# Nanobody design against Shewanella TusB

Target, sulfurtransferase complex subunit TusB from Shewanella: MILHHIQTSTMSDDALNTCLRYIHPTDSILLSSDAVNCLLQTQWQQRLANIKLFVLQDDLVARGLFERLMMLANKTASSFDIIDYSQFVEQSLLHDKVITW

Starting nanobody (VHH), numbered sequentially along the chain: EVQLLESGGGEVQPGGSLRLSCAASGFTISDRVMSWYRQAPGKQREWVSTIYVDGSTEYAESVKGRFTISRDNAKNTLYLQMSSLRAEDTAVYYCAAPKSRVFGRVSPSESYFGYWGQGTLVTVKP

The predicted pose of the binder on its target:
Amino acid sequence: MILHHIQTSTMSDDALNTCLRYIHPTDSILLSSDAVNCLLQTQWQQRLANIKLFVLQDDLVARGLFERLMMLANKTASSFDIIDYSQFVEQSLLHDKVITW
Amino acid sequence: EVQLLESGGGEVQPGGSLRLSCAASGFTISDRVMSWYRQAPGKQREWVSTIYVDGSTEYAESVKGRFTISRDNAKNTLYLQMSSLRAEDTAVYYCAAPKSRVFGRVSPSESYFGYWGQGTLVTVKP
Repeated sequence: MILHHIQTSTMSDDALNTCLRYIHPTDSILLSSDAVNCLLQTQWQQRLANIKLFVLQDDLVARGLFERLMMLANKTASSFDIIDYSQFVEQSLLHDKVITW
Repeated sequence: EVQLLESGGGEVQPGGSLRLSCAASGFTISDRVMSWYRQAPGKQREWVSTIYVDGSTEYAESVKGRFTISRDNAKNTLYLQMSSLRAEDTAVYYCAAPKSRVFGRVSPSESYFGYWGQGTLVTVKP
């Protein structure tokens, strides 16, 4: 069980696309930094819908995206966990390893 | 299927007390923030209180010291204990939860909440 950590925008590289090609159904994805922007796009919400997904709250707040994302999530069937840094550490310990892309 | 069902409303005299309940189904209330809101006739819905995943609480200034938010995780139920009730507390009271699990503290905003109950009426007689 692997925690896949994505930190870059889908507009800047292919990290998330590549991750999705190798991900196992039991794995999780953590979005941080600029990667959190992808959740504003419907296509990415759909592609991530069946994956265990974590999003760092501090990075949403720092980018002014928290309210927009919560409003979008309320309109769709999207399901993800908004976590703080201490819960990121907990998830890292619960997974067999972390891969940063 | 997610449901939030409020109960415990009614008529009460000034200075009286009521305890509101919000039974949740379809999700676990301990894994996300939960809030109470209220709407008086002809007014905008306003925030009353929030309980966070870590158990910490916040209250609107108008109810601080008189209302207590709590939860019973075993019953999956949120509570609002109201005391020293005043005429201005007359409103329909709603419980609310976000669709996403939110583990950190956030400023209360009505737009964060995608699950709402139908409300329970509290009337404080003049």

Every structure and binding outcome here comes from prediction, and nothing was measured.

1. S100→G, made in CDR3 of the starting nanobody, ranked lower than that template. The serine had rested against target F80, whereas the glycine candidate could not be placed reliably on TusB. Removing the side chain may have cost that contact and loosened the loop. The starting design remained the template.

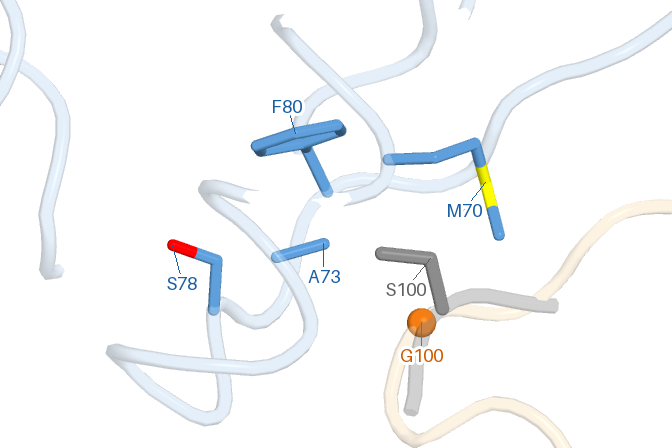
Binder S100→G near target M70, A73, S78 and F80, with the old side chain in gray, the new residue in orange and target residues in blue. Here and below, any dashes link polar atoms that lie close in one sampled model; the description keeps to bonds found in a majority of the models.

2. R101→Y with F103→Y, both in CDR3, had a strongly negative predicted effect. In the template, R101 formed a salt bridge with target D81, F103 lay against target D81, I83 and Q87, and both made backbone hydrogen bonds to the target strand at I82. The candidate had no dependable pose. Loss of the charge or a poor fit of the added hydroxyl at 103 could have been responsible, but the two were not separated. Neither mutation was kept.

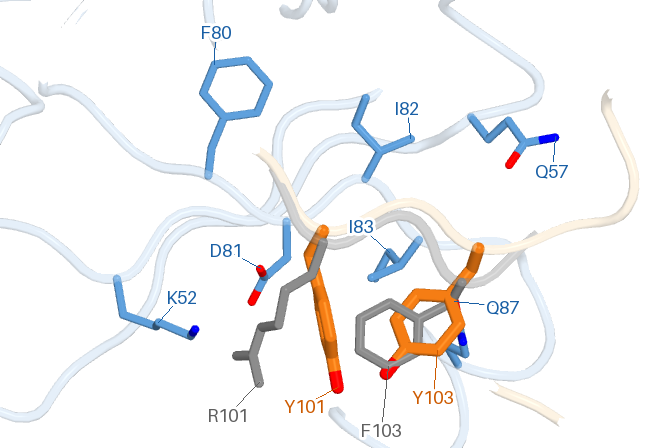
Binder R101→Y and F103→Y, with target K52, D81, I82, I83 and Q87.

3. The CDR3 mutation G104→L gave a candidate expected to be a weaker binder. The glycine backbone had hydrogen-bonded to target Q57, and with leucine the binding geometry became uncertain. This part of the loop may need a backbone shape that glycine adopts easily, or may lack room for a branched side chain. G104 stayed.

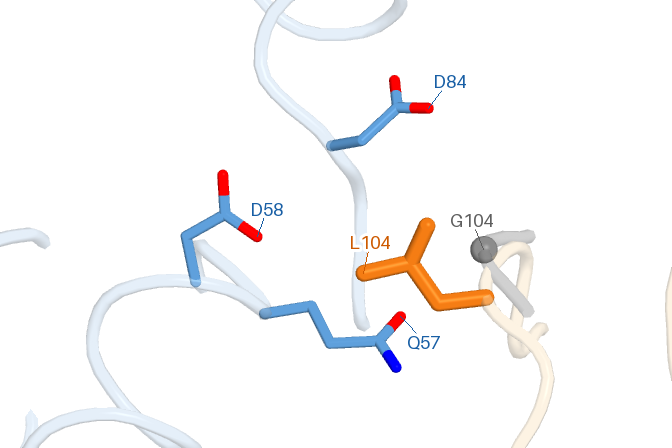
Binder G104→L beside target Q57, D58 and D84.

4. With G104→P and Y112→K in CDR3, the modelled interface deteriorated sharply. Binder Y112 had packed against F66, E67 and M70 on a target helix, and lysine would replace its broad ring with a flexible, charged chain. Proline would constrain the backbone that bonded to target Q57. Either could have done harm, but no reliable pose emerged to show how, and the pair was dropped.

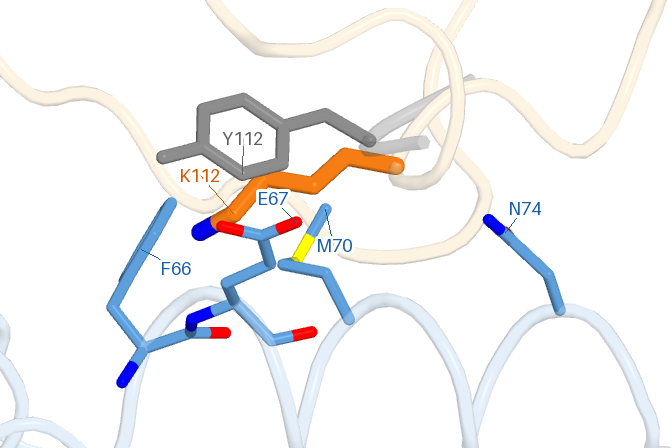
Binder Y112→K near target F66, E67, M70 and N74, with the candidate laid onto the template's pose.

5. K99→N in CDR3 ranked about level with the template. The lysine had touched target N74 and hydrogen-bonded to its backbone. The asparagine packed against target N74 and A77, bonded to the backbone of target A77 and S78, and used its own backbone to bond to target N74 and S79. Meanwhile, binder G114 lost its hydrogen bond to target N74. The wider polar network brought no net predicted gain, so K99 was retained.

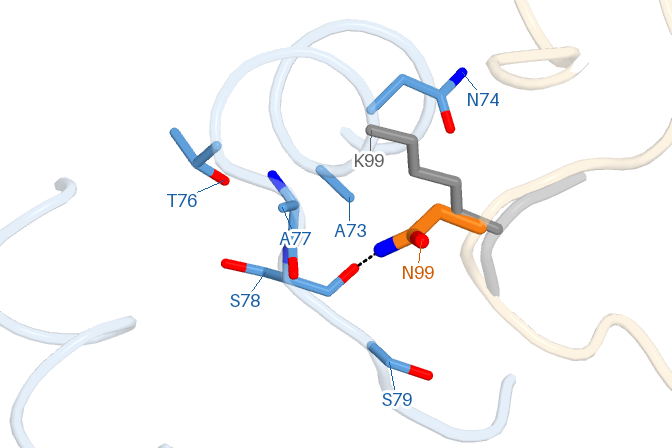
Binder K99→N among target N74, A77, S78 and S79.

6. The candidate carrying CDR3 mutations K99→Y and F113→N was expected to be a much weaker binder. In the template, K99 engaged target N74, while F113 only grazed it. The candidate's placement was too uncertain for its contacts to explain the result. Tyrosine may have fitted poorly at 99, or F113 may have supported the loop's own shape. The template was unchanged.

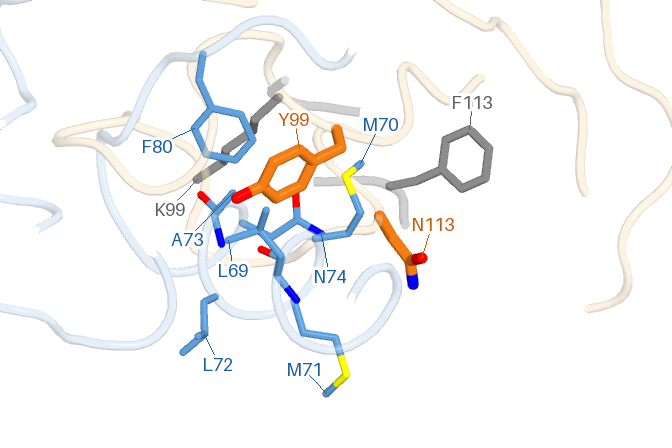
Binder K99→Y and F113→N laid onto the template's pose, with target M70, M71, A73, N74 and F80.

7. Y112→Q on its own ranked far lower. The tyrosine had covered target F66, E67 and M70, and no convincing complex was predicted with glutamine. This largely hydrophobic patch probably needs a broad ring that a smaller polar side chain cannot replace. That reading also fitted candidate 4, although G104→P may have contributed there. Y112 was kept.

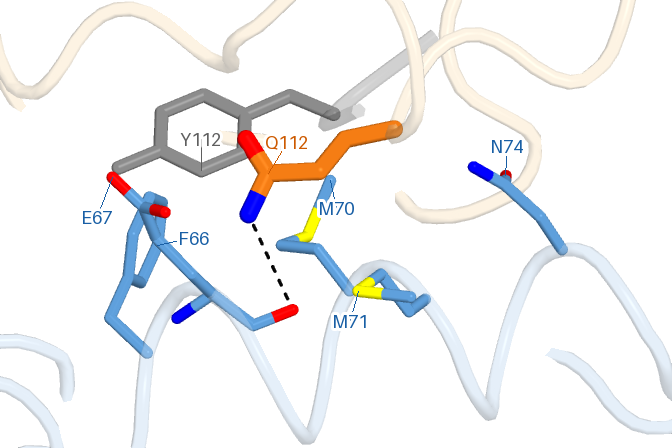
Binder Y112→Q facing target F66, E67, M70, M71 and N74.

8. P98→T, near the start of CDR3, improved the modelled interface. Proline had only brushed target M70, whereas threonine packed against it. Its methyl group may suit the nonpolar methionine, and releasing the proline constraint may have let the loop settle closer. The gain came even though binder S111 lost its hydrogen bond to target E67. This candidate became the template.

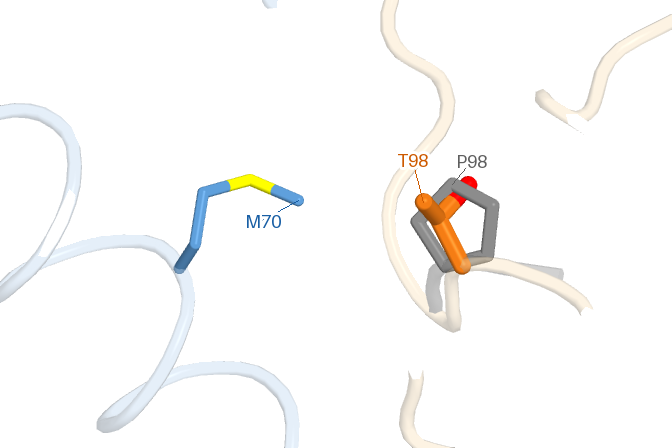
Binder P98→T next to target M70.

9. The predicted effect of R101→H was negative. Histidine still packed against target D81, hydrogen-bonded to it and kept the backbone pairing with target I82, but the salt bridge was gone. Binder S111 also lost contact with target M71. Histidine is mostly neutral, so the result suggested that pairing with the charge of D81 was worth more than relieving the repulsion from nearby target K52. R101 stayed.

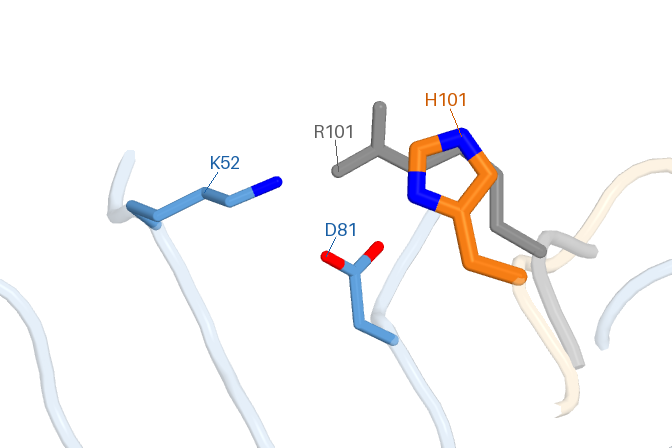
Binder R101→H with target K52 and D81.

10. Together, V102→L and G114→F in CDR3 ranked lower than the template. Binder V102 had packed against target M70 and I82, while leucine kept I82 but exchanged M70 for F66. At 114, a backbone hydrogen bond to target N74 gave way to packing on that residue. Binder K99 gained a bond to the backbone of target T76, but binder T98 and S111 lost their contacts with target M70 and M71, respectively. The bulkier pair may have lifted the loop off these methionines, though neither mutation could be blamed alone. Both were discarded.

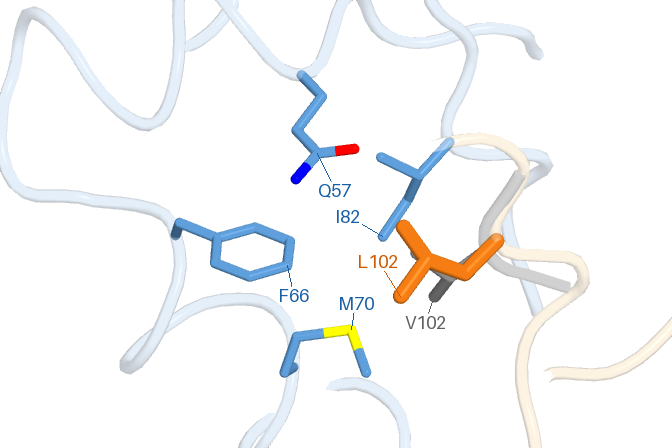
Binder V102→L among target Q57, F66, M70 and I82.

11. S100→V with G114→K was expected to give a stronger binder. In this template, S100 made only glancing contact with target A73, S78 and F80, whereas valine packed against the hydrophobic target residues F80 and I82. Binder G114 had bonded to target N74 through its own backbone, while K114 lay along N74 and bonded to that residue's backbone. Binder K99 moved from N74 to the backbone of target A73 and T76. Better nonpolar packing and the rearranged hydrogen bonds may both have helped, and the two mutations entered the template together.

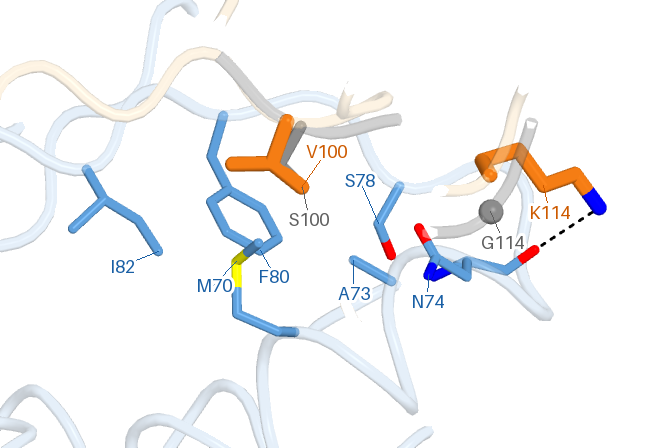
Binder S100→V and G114→K, with target A73, N74, S78, F80 and I82.

12. S109→D in CDR3 left the ranking essentially unchanged. The serine had no persistent contact with TusB. Aspartate placed a negative charge near the similarly charged target E67, and binder V106 lost its contact with target F66. Neither change carried a clear cost, perhaps because solvent screened the charges and binder Y112 still covered F66. The mutation was not carried forward.

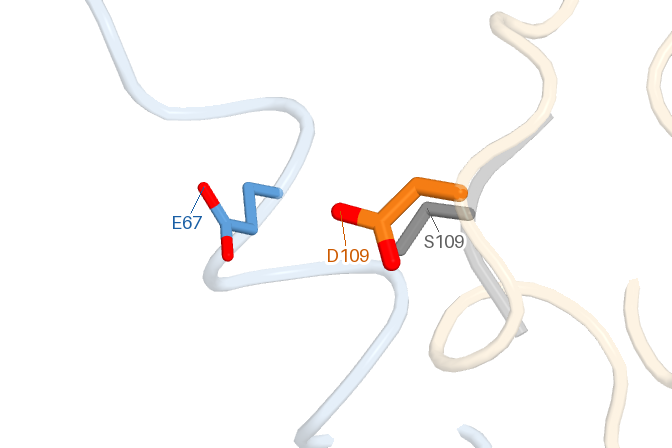
Binder S109→D near target E67.

13. For S111→T, also in CDR3, the predicted effect was neutral. Like serine, threonine packed against target M71 and made a backbone hydrogen bond to target N74. The extra methyl group appeared to be tolerated without finding a new partner, and the template kept S111.

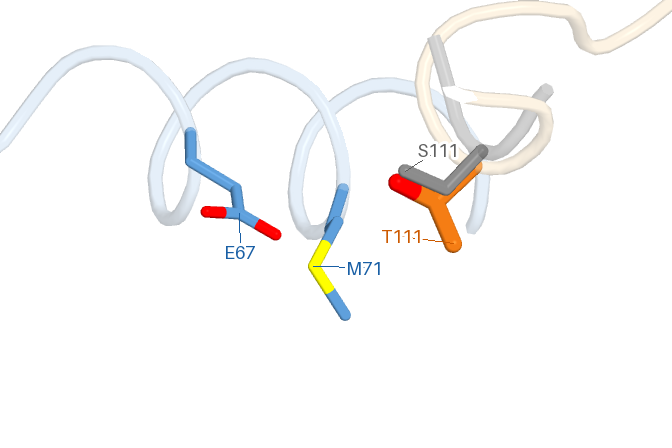
Binder S111→T beside target E67 and M71.

14. The modelled interface deteriorated greatly with V100→S and R101→N. Returning to serine removed the packing against target F80 and I82, leaving only faint contact with target A73 and F80. Asparagine hydrogen-bonded to target D81 and preserved the backbone pairing with I82, but could not form the salt bridge. Both losses were plausible causes in light of candidates 9 and 11, though their shares were unknown. V100 and R101 were retained.

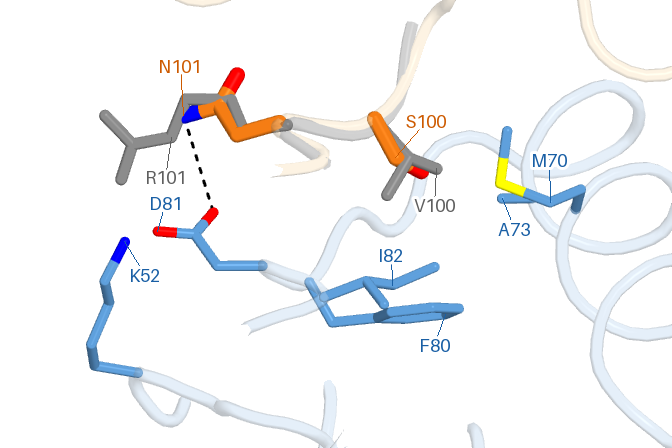
Binder V100→S and R101→N, with target K52, A73, F80, D81 and I82.

15. The CDR3 pair R105→T and S111→N was expected to bind about as well as the template. Binder position 105 bonded to target Q57 through its backbone with either residue, which may explain why the arginine was dispensable. N111 kept the packing against target M71 but lost the backbone hydrogen bond to target N74. The template stayed as it was.

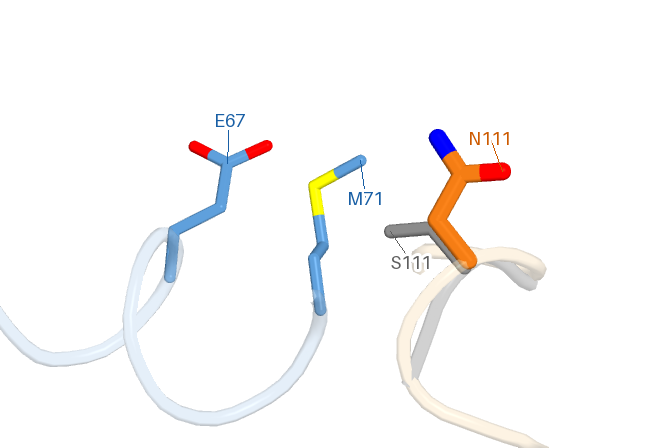
Binder S111→N beside target E67 and M71.

16. S107→P in CDR3 ranked higher. The serine had made no lasting contact with TusB, whereas the proline ring packed against target F66. Binder S111 regained its hydrogen bond to target E67 and also packed against it, while binder V106 lost target F66 and binder V100 lost target I82. Proline often sits well against aromatic rings, and it may also have steadied the loop. The mutation was kept.

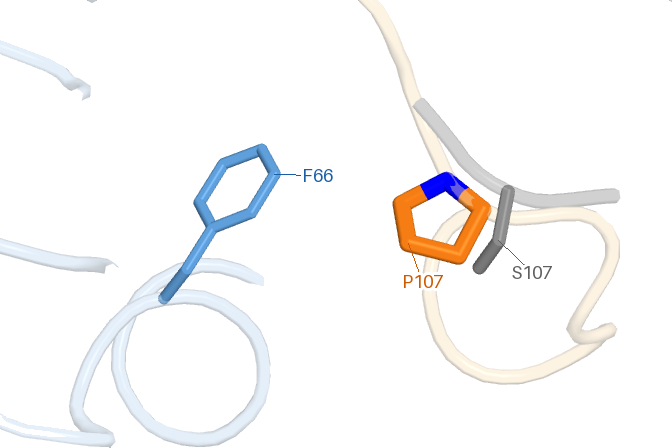
Binder S107→P next to target F66.

Candidate 16 was the best design overall. It carried P98→T, S100→V, S107→P and G114→K, and ranked far higher than the starting nanobody.

Final sequence: EVQLLESGGGEVQPGGSLRLSCAASGFTISDRVMSWYRQAPGKQREWVSTIYVDGSTEYAESVKGRFTISRDNAKNTLYLQMSSLRAEDTAVYYCAATKVRVFGRVPPSESYFKYWGQGTLVTVKP

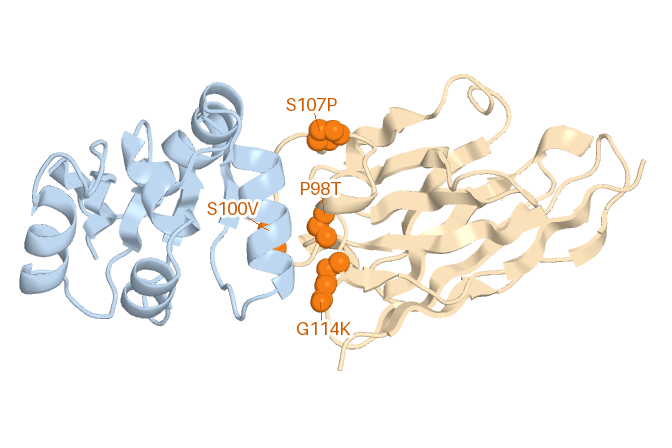
The whole final complex, with TusB in pale blue, the nanobody in pale orange and the side chains that differ from the start as orange spheres.

The predictions favored a CDR3 that paired with the target strand at I82 and covered the helix bearing target F66, M70 and M71. Along the strand, they favored arginine at binder 101 for the salt bridge to target D81, with hydrophobic V102 and F103 beside it. On the helix, they favored an aromatic ring at binder 112, proline at 107 against target F66, and compact branched side chains at 98, 100 and 102, all of which met target M70 in the final model. Lysines at binder 99 and 114 supplied hydrogen bonds to the target backbone at A73, N74 and T76, although asparagine served about equally well at 99 in the starting design. Binder positions 105, 109 and 111 tolerated the polar replacements tried.

The predictions argued against replacing binder Y112 with a flexible polar residue, removing the charge at 101, stripping the side chain from 100 or adding bulk at G104. Candidates with tyrosine at 99 or 103, leucine at 102, asparagine at 113 or phenylalanine at 114 also ranked lower, but those mutations appeared only in pairs, so their individual effects remained uncertain.